# Reading a nanobody interface with a PadR family regulator

A glutamate on a helix stands out at this site on a PadR family transcriptional regulator from Sphingomonas. Around it lie an arginine, a tyrosine, an aspartate and several small side chains. The binder is a nanobody. Every structure and outcome here is a computed prediction, and no binding was measured.

Target: MSDAATARFKRGAAEALRQELRRGTLVLAALAVLREERNGTAVREALAAGGVDIEDGALYPMLRRLEEQGMLTSEWRLEGSRNKRFYILTELGASTYASLVDEWQRQTAGLQHLIRKVEP

Starting nanobody: QVQLQESGGGSVQAGGSLRLSCVASGSISGIVQMDWYRQAPGKQRELVAGIFRNGATIYGDFVKGRFTISRDNAKNTVYLQMDSLKPEDTAVYYCAALIATGGRAARWYWGHGTQVTVSS

Here is the predicted structure of the unmutated complex.
């Protein structure tokens, strides 16, 4: 493998690992922004404002899966001249969101312990 | 139907303390999250503090160390202890809660607000 090919492979591997880290919190971020009613465009914009970029090809299947799982409910609504689908947390979704916040906080504290030198 | 009622606002000199209370009443199946927001004239509303069903807390960046959120689950009441108050803390403080009532979705309910005025 040439020196240039090796460098390209290593940059690709590092980017793949960064993407794995980002995916671990995507569902929590989606539930968080849907504590308020939003259409799909507004969800993507709210996620982006929090530093979470997602393409429509991944966003909408995730929203549909979350609705099938009972985490979200939705309805179609005419807004101006366009029919848009609006999502919001169900009661189960809100409960799940609270559980995921707790889990994320525990994991974050654990990771900080592992990253920092900590006394026994 | 659900109502949130704030109390405990008032005027205080810089460096002083106030304790806000917010009581939720009505048809409540569960409270997922209770928050305090504030809004000064001409400014956007901003998160002050929140407490989740599991007891986890969050705070706005400007608050760290000066305010403490707590709750009494038996009374459906959340408190905000505000210490070391500054004139910049002058605002209307709102209680907000994400509440399950047995309907289609969990919904946000808002109180009417309580004025906090901090003079130099």
């Amino acid at each position: 493998m040439s020196d240039a090919a090796t460098a390209r492979f290593k940059r690709g591997a590092a980017e793949a690992l960064r993407q794995e880290l980002r995916r671990g919190t995507l569902v929590l971020a989606a539930l968080a922004v849907l504590r308020e009613e939003r259409n799909g465009t507004a969800v993507r914009e709210a996620l982006a404002a929090g530093g979470v970029d997602i393409e429509d090809g991944a966003l909408y299947p995730m929203l549909r899966r979350l609705e099938e799982q009972g985490m979200l409910t939705s309805e179609w609504r005419l807004e101006g001249s366009r029919n848009k689908r609006f999502y919001i947390l169900t009661e189960l979704g809100a409960s799940t969101y609270a559980s995921l916040v707790d889990e994320w906080q525990r994991q974050t504290a654990g990771l900080q312990h592992l990253i920092r030198k900590v006394e026994p | 139907q659900v109502q949130l009622q704030e109390s405990g606002g008032g005027s205080v000199q810089a460096g002083g303390s106030l304790r806000l209370s917010c009581v939720a009443s009505g048809s409540i199946s569960g409270i997922v999250q209770m928050d305090w927001y504030r809004q000064a004239p001409g400014k956007q509303r901003e998160l002050v503090a929140g407490i989740f069903r599991n007891g986890a807390t969050i705070y706005g960046d400007f608050v760290k160390g000066r305010f403490t959120i707590s709750r009494d689950n038996a009374k459906n009441t959340v408190y905000l202890q505000m210490d070391s108050l500054k004139p910049e803390d002058t605002a209307v403080y709102y209680c907000a809660a994400l509440i399950a009532t047995g309907g289609r979705a969990a919904r946000w309910y808002w109180g009417h607000g309580t004025q906090v005025t901090v003079s130099s």

Numbering is sequential along each chain rather than by an antibody scheme. At the start, the binder's CDR3 backbone hydrogen-bonds to target Glu91, while binder Gln33, Leu98 and Trp108 meet target Arg35. Binder Phe52, in CDR2, rests against target Tyr97 and Val101. Each variant is made from the running best and compared with it.

## 1. N54E, G103P and A105T

Binder Asn54 hydrogen-bonds to target Asp102, Gly103 bonds through its backbone to target Glu91, and Ala105 grazes the surface nearby. Is this variant predicted to enhance binding?

No, predicted binding falls, and no reliable pose emerges. Glutamate may repel Asp102, and proline lacks a backbone NH to donate, but no substitution can be singled out.

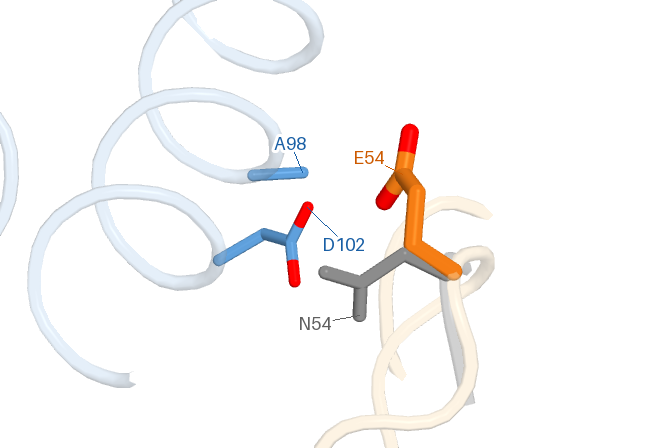
N54E is laid onto the earlier pose near target Ala98 and Asp102, with the old side chain gray, the new one orange and target residues blue. Only one of the repeated predictions is pictured each time, with dashes for its possible hydrogen bonds; the description keeps to bonds found in a majority of the models.

## 2. A106G

Binder Ala106, in CDR3, lies against target Glu91. Is A106G expected to damage the interface?

Yes, binding likely suffers, and the binder cannot be placed with confidence. Losing the methyl group may remove packing and loosen the loop.

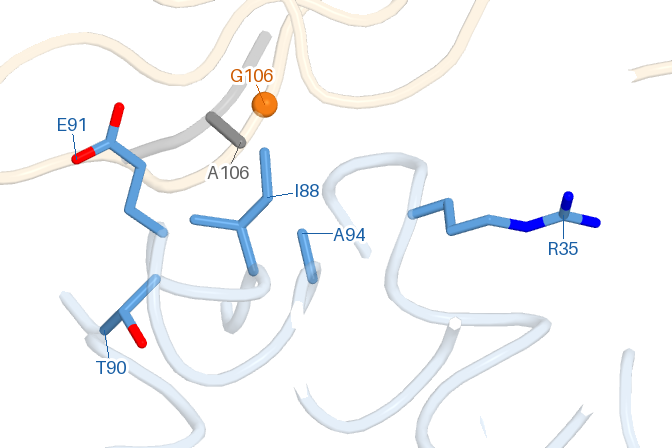
A106G is shown with target Arg35, Ile88, Thr90, Glu91 and Ala94.

## 3. V32Y

Binder Val32, in CDR1, touches target Ala94. Is predicted binding stronger or weaker with V32Y?

Much stronger, in the prediction. Tyrosine hydrogen-bonds to target Glu91 and lies against Glu91, Ala94 and Ser95; its ring probably covers helix surface that valine cannot reach. CDR2 also shifts its contacts, with binder Arg53 leaving Ser95 and Thr57 gaining a backbone bond to target Gln105. This variant becomes the running best.

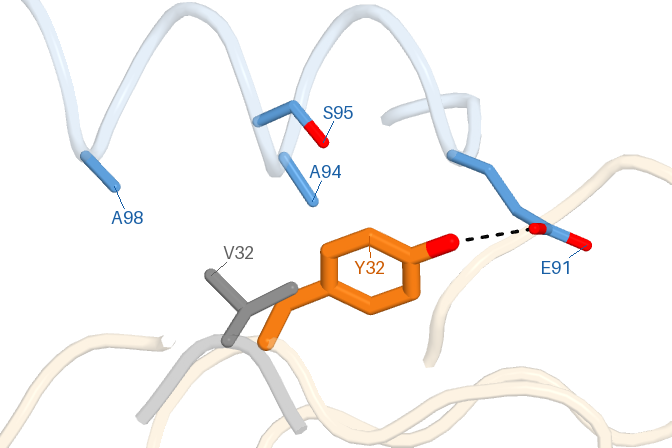
V32Y is shown with target Glu91, Ala94, Ser95 and Ala98.

## 4. N54K

Binder Asn54 now sits against target Ala98 and hydrogen-bonds to its backbone. Should the N54K variant hold the target as well as before?

Yes, it is predicted to hold even better. Lysine settles against target Asp102, where a positive charge plausibly helps, although no salt bridge appears. Binder Gln33 and Leu98 also gain contact with target Tyr97. N54K joins V32Y in the running best.

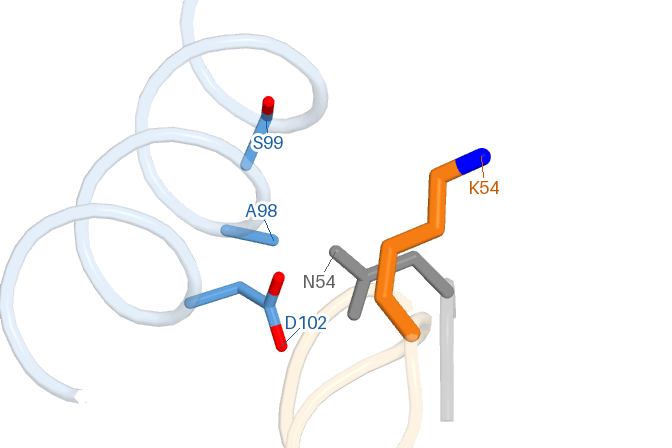
N54K is shown with target Ala98, Ser99 and Asp102.

## 5. A56W, T57I and R107G

Binder Ala56 touches target Asp102, Thr57 makes its backbone bond to target Gln105, and Arg107 leans on target Ile88. Might this variant be expected to bind more poorly?

Yes, poorer binding is expected. Tryptophan hydrogen-bonds to Asp102 and reaches target Gln105 and Arg106, but Ile57 has no lasting contact and Gly107 only brushes target Arg35. These losses may outweigh the gain.

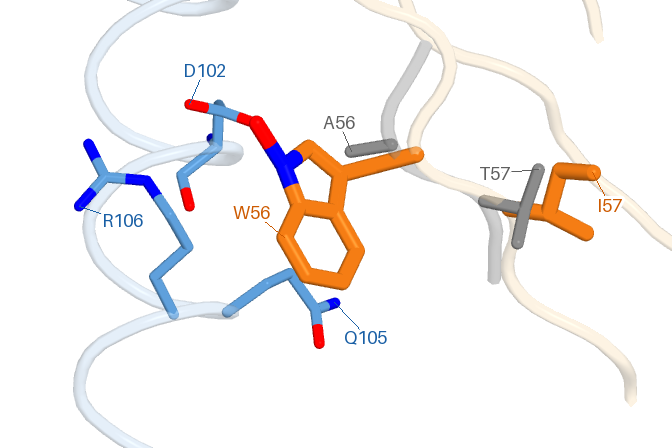
A56W and T57I are shown with target Asp102, Gln105 and Arg106.

## 6. F52Y

Binder Phe52 rests against target Tyr97 and Val101. Which way does predicted affinity move with F52Y?

Downward. Tyrosine keeps those contacts, touches target Ala98 and hydrogen-bonds to Tyr97, but binder Gln33 and Leu98 lose their hold on Tyr97. The hydroxyl may simply displace existing interactions in a largely nonpolar patch.

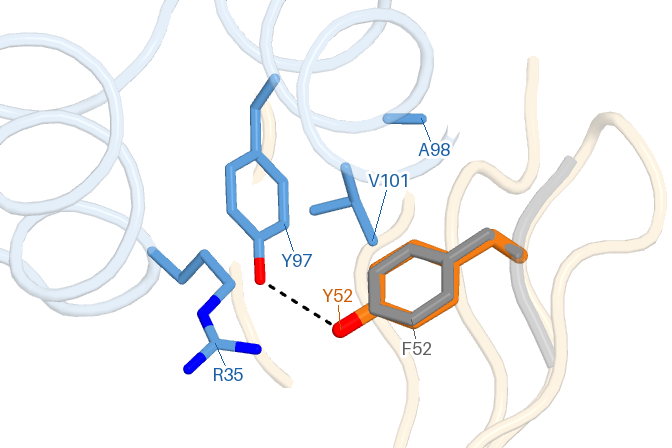
F52Y is shown with target Arg35, Tyr97, Ala98 and Val101.

## 7. Q33E, F52Y and A56T

Binder Gln33 hydrogen-bonds to target Arg35 and Tyr97, Phe52 also meets Tyr97, and Ala56 touches target Asp102. Does this variant enhance modelled binding?

No, modelled binding is reduced. Glu33 forms a salt bridge with Arg35, Tyr52 bonds to Tyr97 and Thr56 bonds to Asp102, while binder Lys54 and Leu98 lose contacts. F52Y is a plausible contributor, given its effect alone.

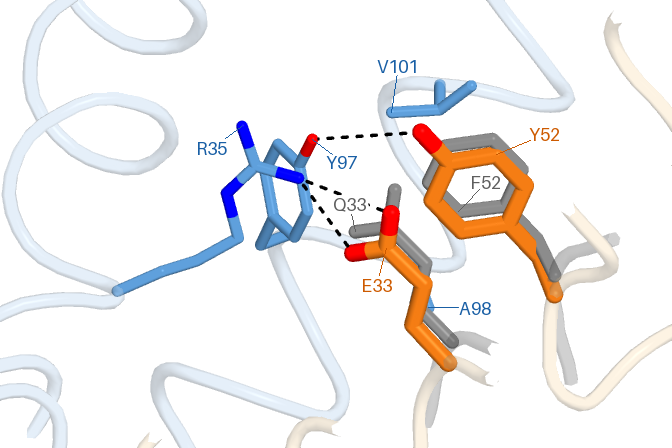
F52Y and Q33E are shown with target Arg35, Tyr97, Ala98 and Val101.

## 8. Q33E, F52Y and I58K

The substitutions at binder Gln33 and Phe52, both neighbors of target Tyr97, now accompany one at Ile58, which grazes target Gln105. Is the interface likely to be damaged?

No, binding likely holds, and the running best stays. The Glu33 salt bridge and Tyr52 hydrogen bond recur, while Lys58 brings a positive charge near target Arg35. Gains and costs may cancel, though the contacts do not clearly explain the tie.

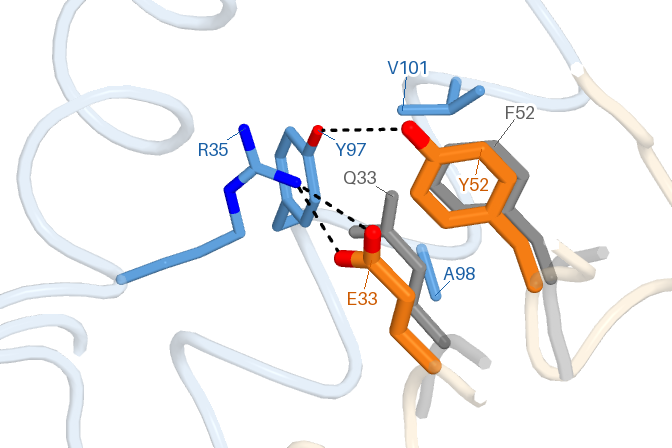
F52Y and Q33E appear beside target Arg35, Tyr97, Ala98 and Val101.

## 9. G102I

Binder Gly102, in CDR3, has only marginal contact with target Glu91 at this stage. Should G102I make binding stronger or weaker?

Far weaker, by prediction, with no dependable pose. The loop may need a backbone shape that glycine allows, or lack room for a branched side chain.

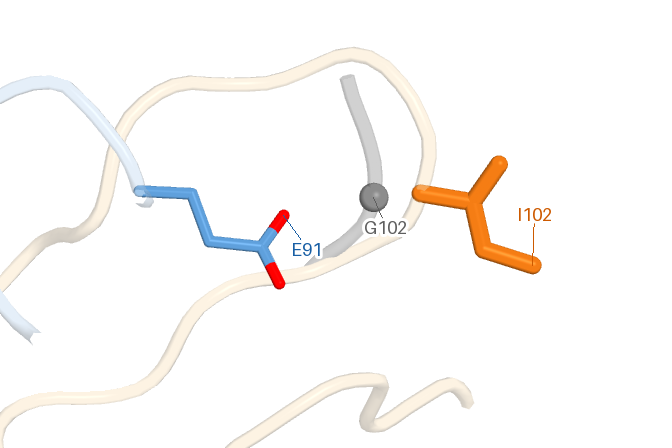
G102I is shown with target Glu91.

## 10. Y32S

Binder Tyr32 now lies against target Ala94 and Ser95. Is the Y32S variant expected to hold on as well as before?

No, its predicted grip is weaker. Serine touches only Ala94, and binder Ser29 loses a hydrogen bond to target Glu91. Renewed CDR3 backbone bonds to Glu91 do not compensate, which suggests that the ring's coverage matters.

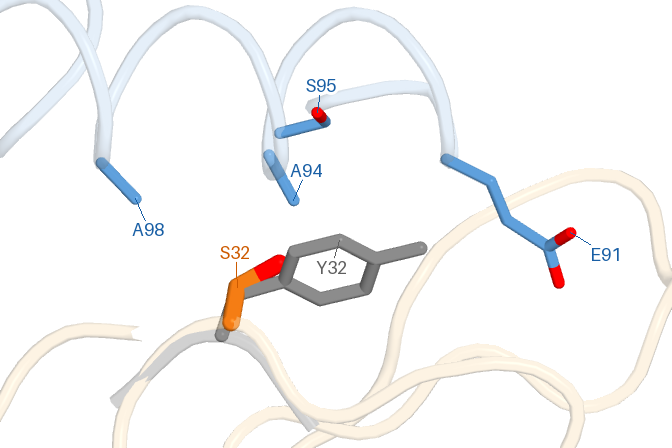
Y32S is shown with target Glu91, Ala94, Ser95 and Ala98.

## 11. A100G

Binder Ala100 sits against target Glu91. Might the A100G variant be expected to bind more poorly?

No; binding should be similar, so the substitution is not kept. Glycine scarcely reaches Glu91, but the backbones of binder Thr101 and Gly102 bond to it, perhaps offsetting the lost packing.

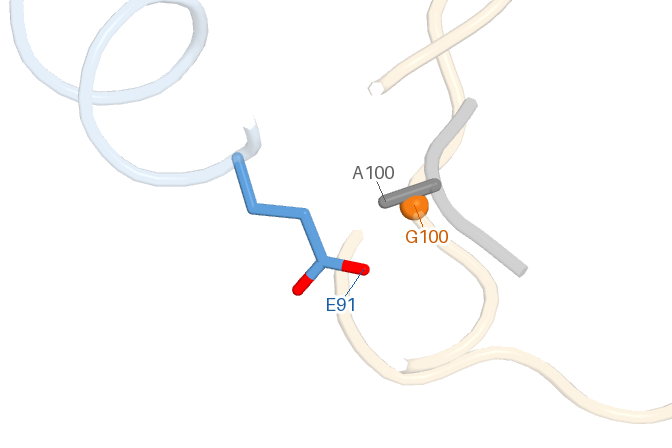
A100G is shown with target Glu91.

## 12. A56T

Binder Ala56 touches target Asp102. Where does predicted affinity go with A56T alone?

It stays put, as does the running best. Threonine hydrogen-bonds to Asp102 and touches target Gln105, but binder Lys54 leaves Asp102. One contact appears to be traded for another.

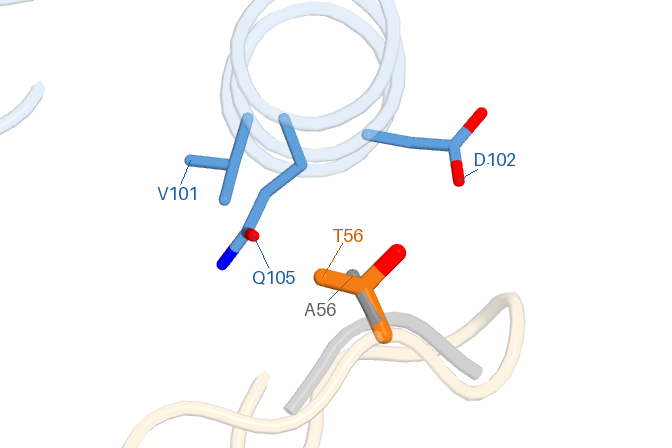
A56T is shown with target Val101, Asp102 and Gln105.

## 13. R53S

Binder Arg53 only skims target Ala98. Is R53S predicted to enhance binding?

No, predicted binding is about the same, and the running best is unchanged. Serine skims Ala98 too, so the long side chain probably contributes little here.

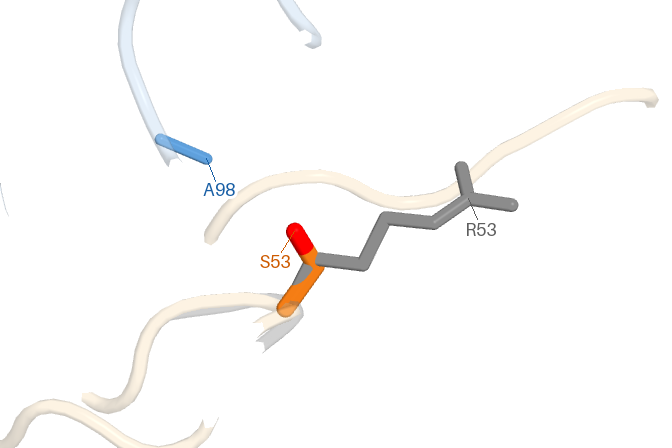
R53S is shown with target Ala98.

## 14. Q33E, R53S and A100G

Binder Gln33 bonds to target Arg35 and Tyr97, Arg53 skims target Ala98, and Ala100 meets target Glu91. Would these substitutions together be expected to damage the interface?

No, they likely benefit binding, and this variant becomes the running best. Glu33 forms its salt bridge with Arg35, and the backbone of binder residues 101 to 103 bonds to Glu91, although contacts with target Tyr97 and Ile88 are lost elsewhere. R53S and A100G are each neutral alone, so the salt bridge is an appealing explanation. However, Q33E is never tested alone, and the gain may need the combination.

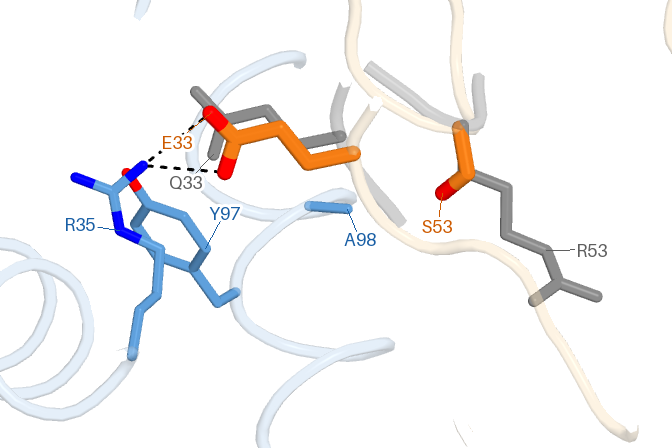
Q33E and R53S are shown with target Arg35, Tyr97 and Ala98.

## 15. A56H, G100N and G102R

Binder Ala56 touches target Val101 and Asp102, Gly100 grazes target Glu91, and Gly102 bonds to Glu91 through its backbone. Is this variant's predicted binding stronger or weaker?

Much weaker, and no convincing pose is found. Replacing Gly102 may again disrupt the loop, even with a charge that complements Glu91, but the other substitutions could share the blame.

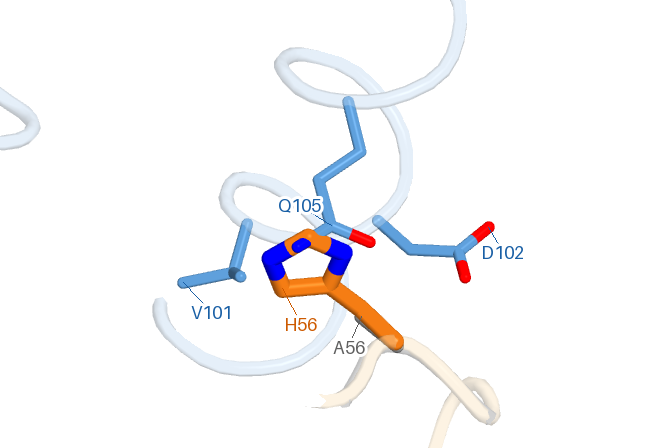
A56H is laid onto the earlier pose near target Val101, Asp102 and Gln105.

## 16. Y32Q, G103K and R104M

Binder Tyr32 covers target Glu91, Ala94 and Ser95, and Gly103 bonds to Glu91. Binder Arg104 hydrogen-bonds to target Thr73 and the Ser74 backbone, and forms a salt bridge with Glu75. Should this variant still hold the target as well?

No, it is predicted to hold far less well. Gln32 keeps Ala94 and Ser95, but Lys103 hardly reaches Glu91, and binder residues 101 and 102 lose their bonds to it. Met104 touches target Thr73 and Thr90 and makes a backbone bond with Glu91, but gives up arginine's polar links. Any of these losses could contribute.

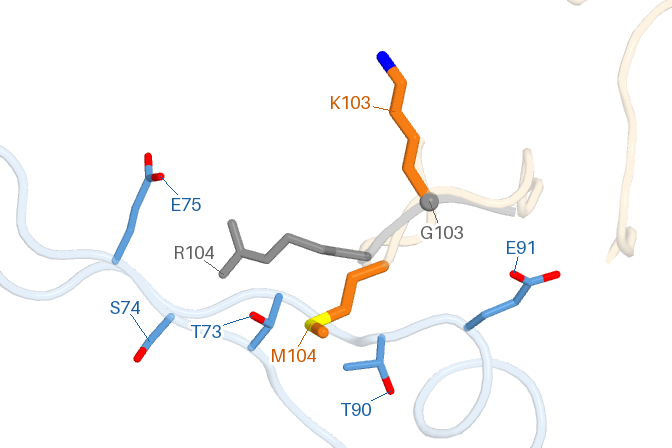
R104M and G103K are shown with target Thr73, Ser74, Glu75, Thr90 and Glu91.

## What this target wants

The best design overall is variant 14, carrying V32Y, Q33E, R53S, N54K and A100G. Its interface is modelled with confidence, and its predicted binding is far better than at the start.

Final nanobody: QVQLQESGGGSVQAGGSLRLSCVASGSISGIYEMDWYRQAPGKQRELVAGIFSKGATIYGDFVKGRFTISRDNAKNTVYLQMDSLKPEDTAVYYCAALIGTGGRAARWYWGHGTQVTVSS

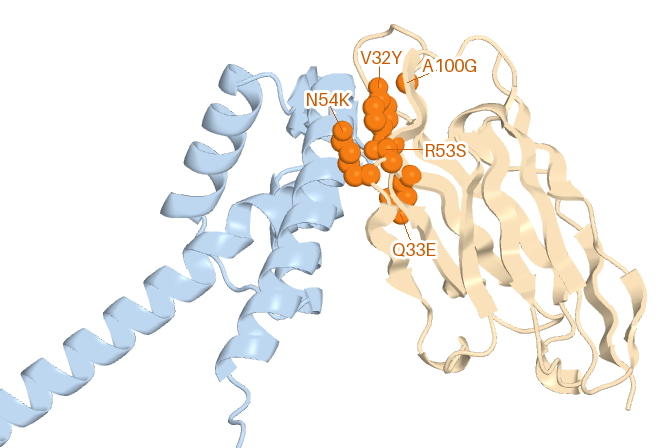
The final complex has the target in pale blue and the binder in pale orange, with side chains that differ from the start as orange spheres.

The predictions favor tyrosine at binder position 32 to cover target Glu91, Ala94 and Ser95, phenylalanine at 52 against target Tyr97 and Val101, and lysine at 54 beside target Asp102. Glutamate at 33 pairs with target Arg35, though its benefit appears only alongside Ser53 and Gly100. Position 53 tolerates serine, and 56 accepts alanine or threonine.

In CDR3, they favor presenting backbone to Glu91, keeping Gly102, Ala106 and, on less direct evidence, Gly103. The preferred design also retains Arg104 beside target Thr73 and Glu75, and Leu98 and Trp108 against Arg35. The predictions argue against shrinking position 32, adding bulk at the glycines of this loop, or assuming that an extra hydrogen bond helps when it displaces a neighbor's contact.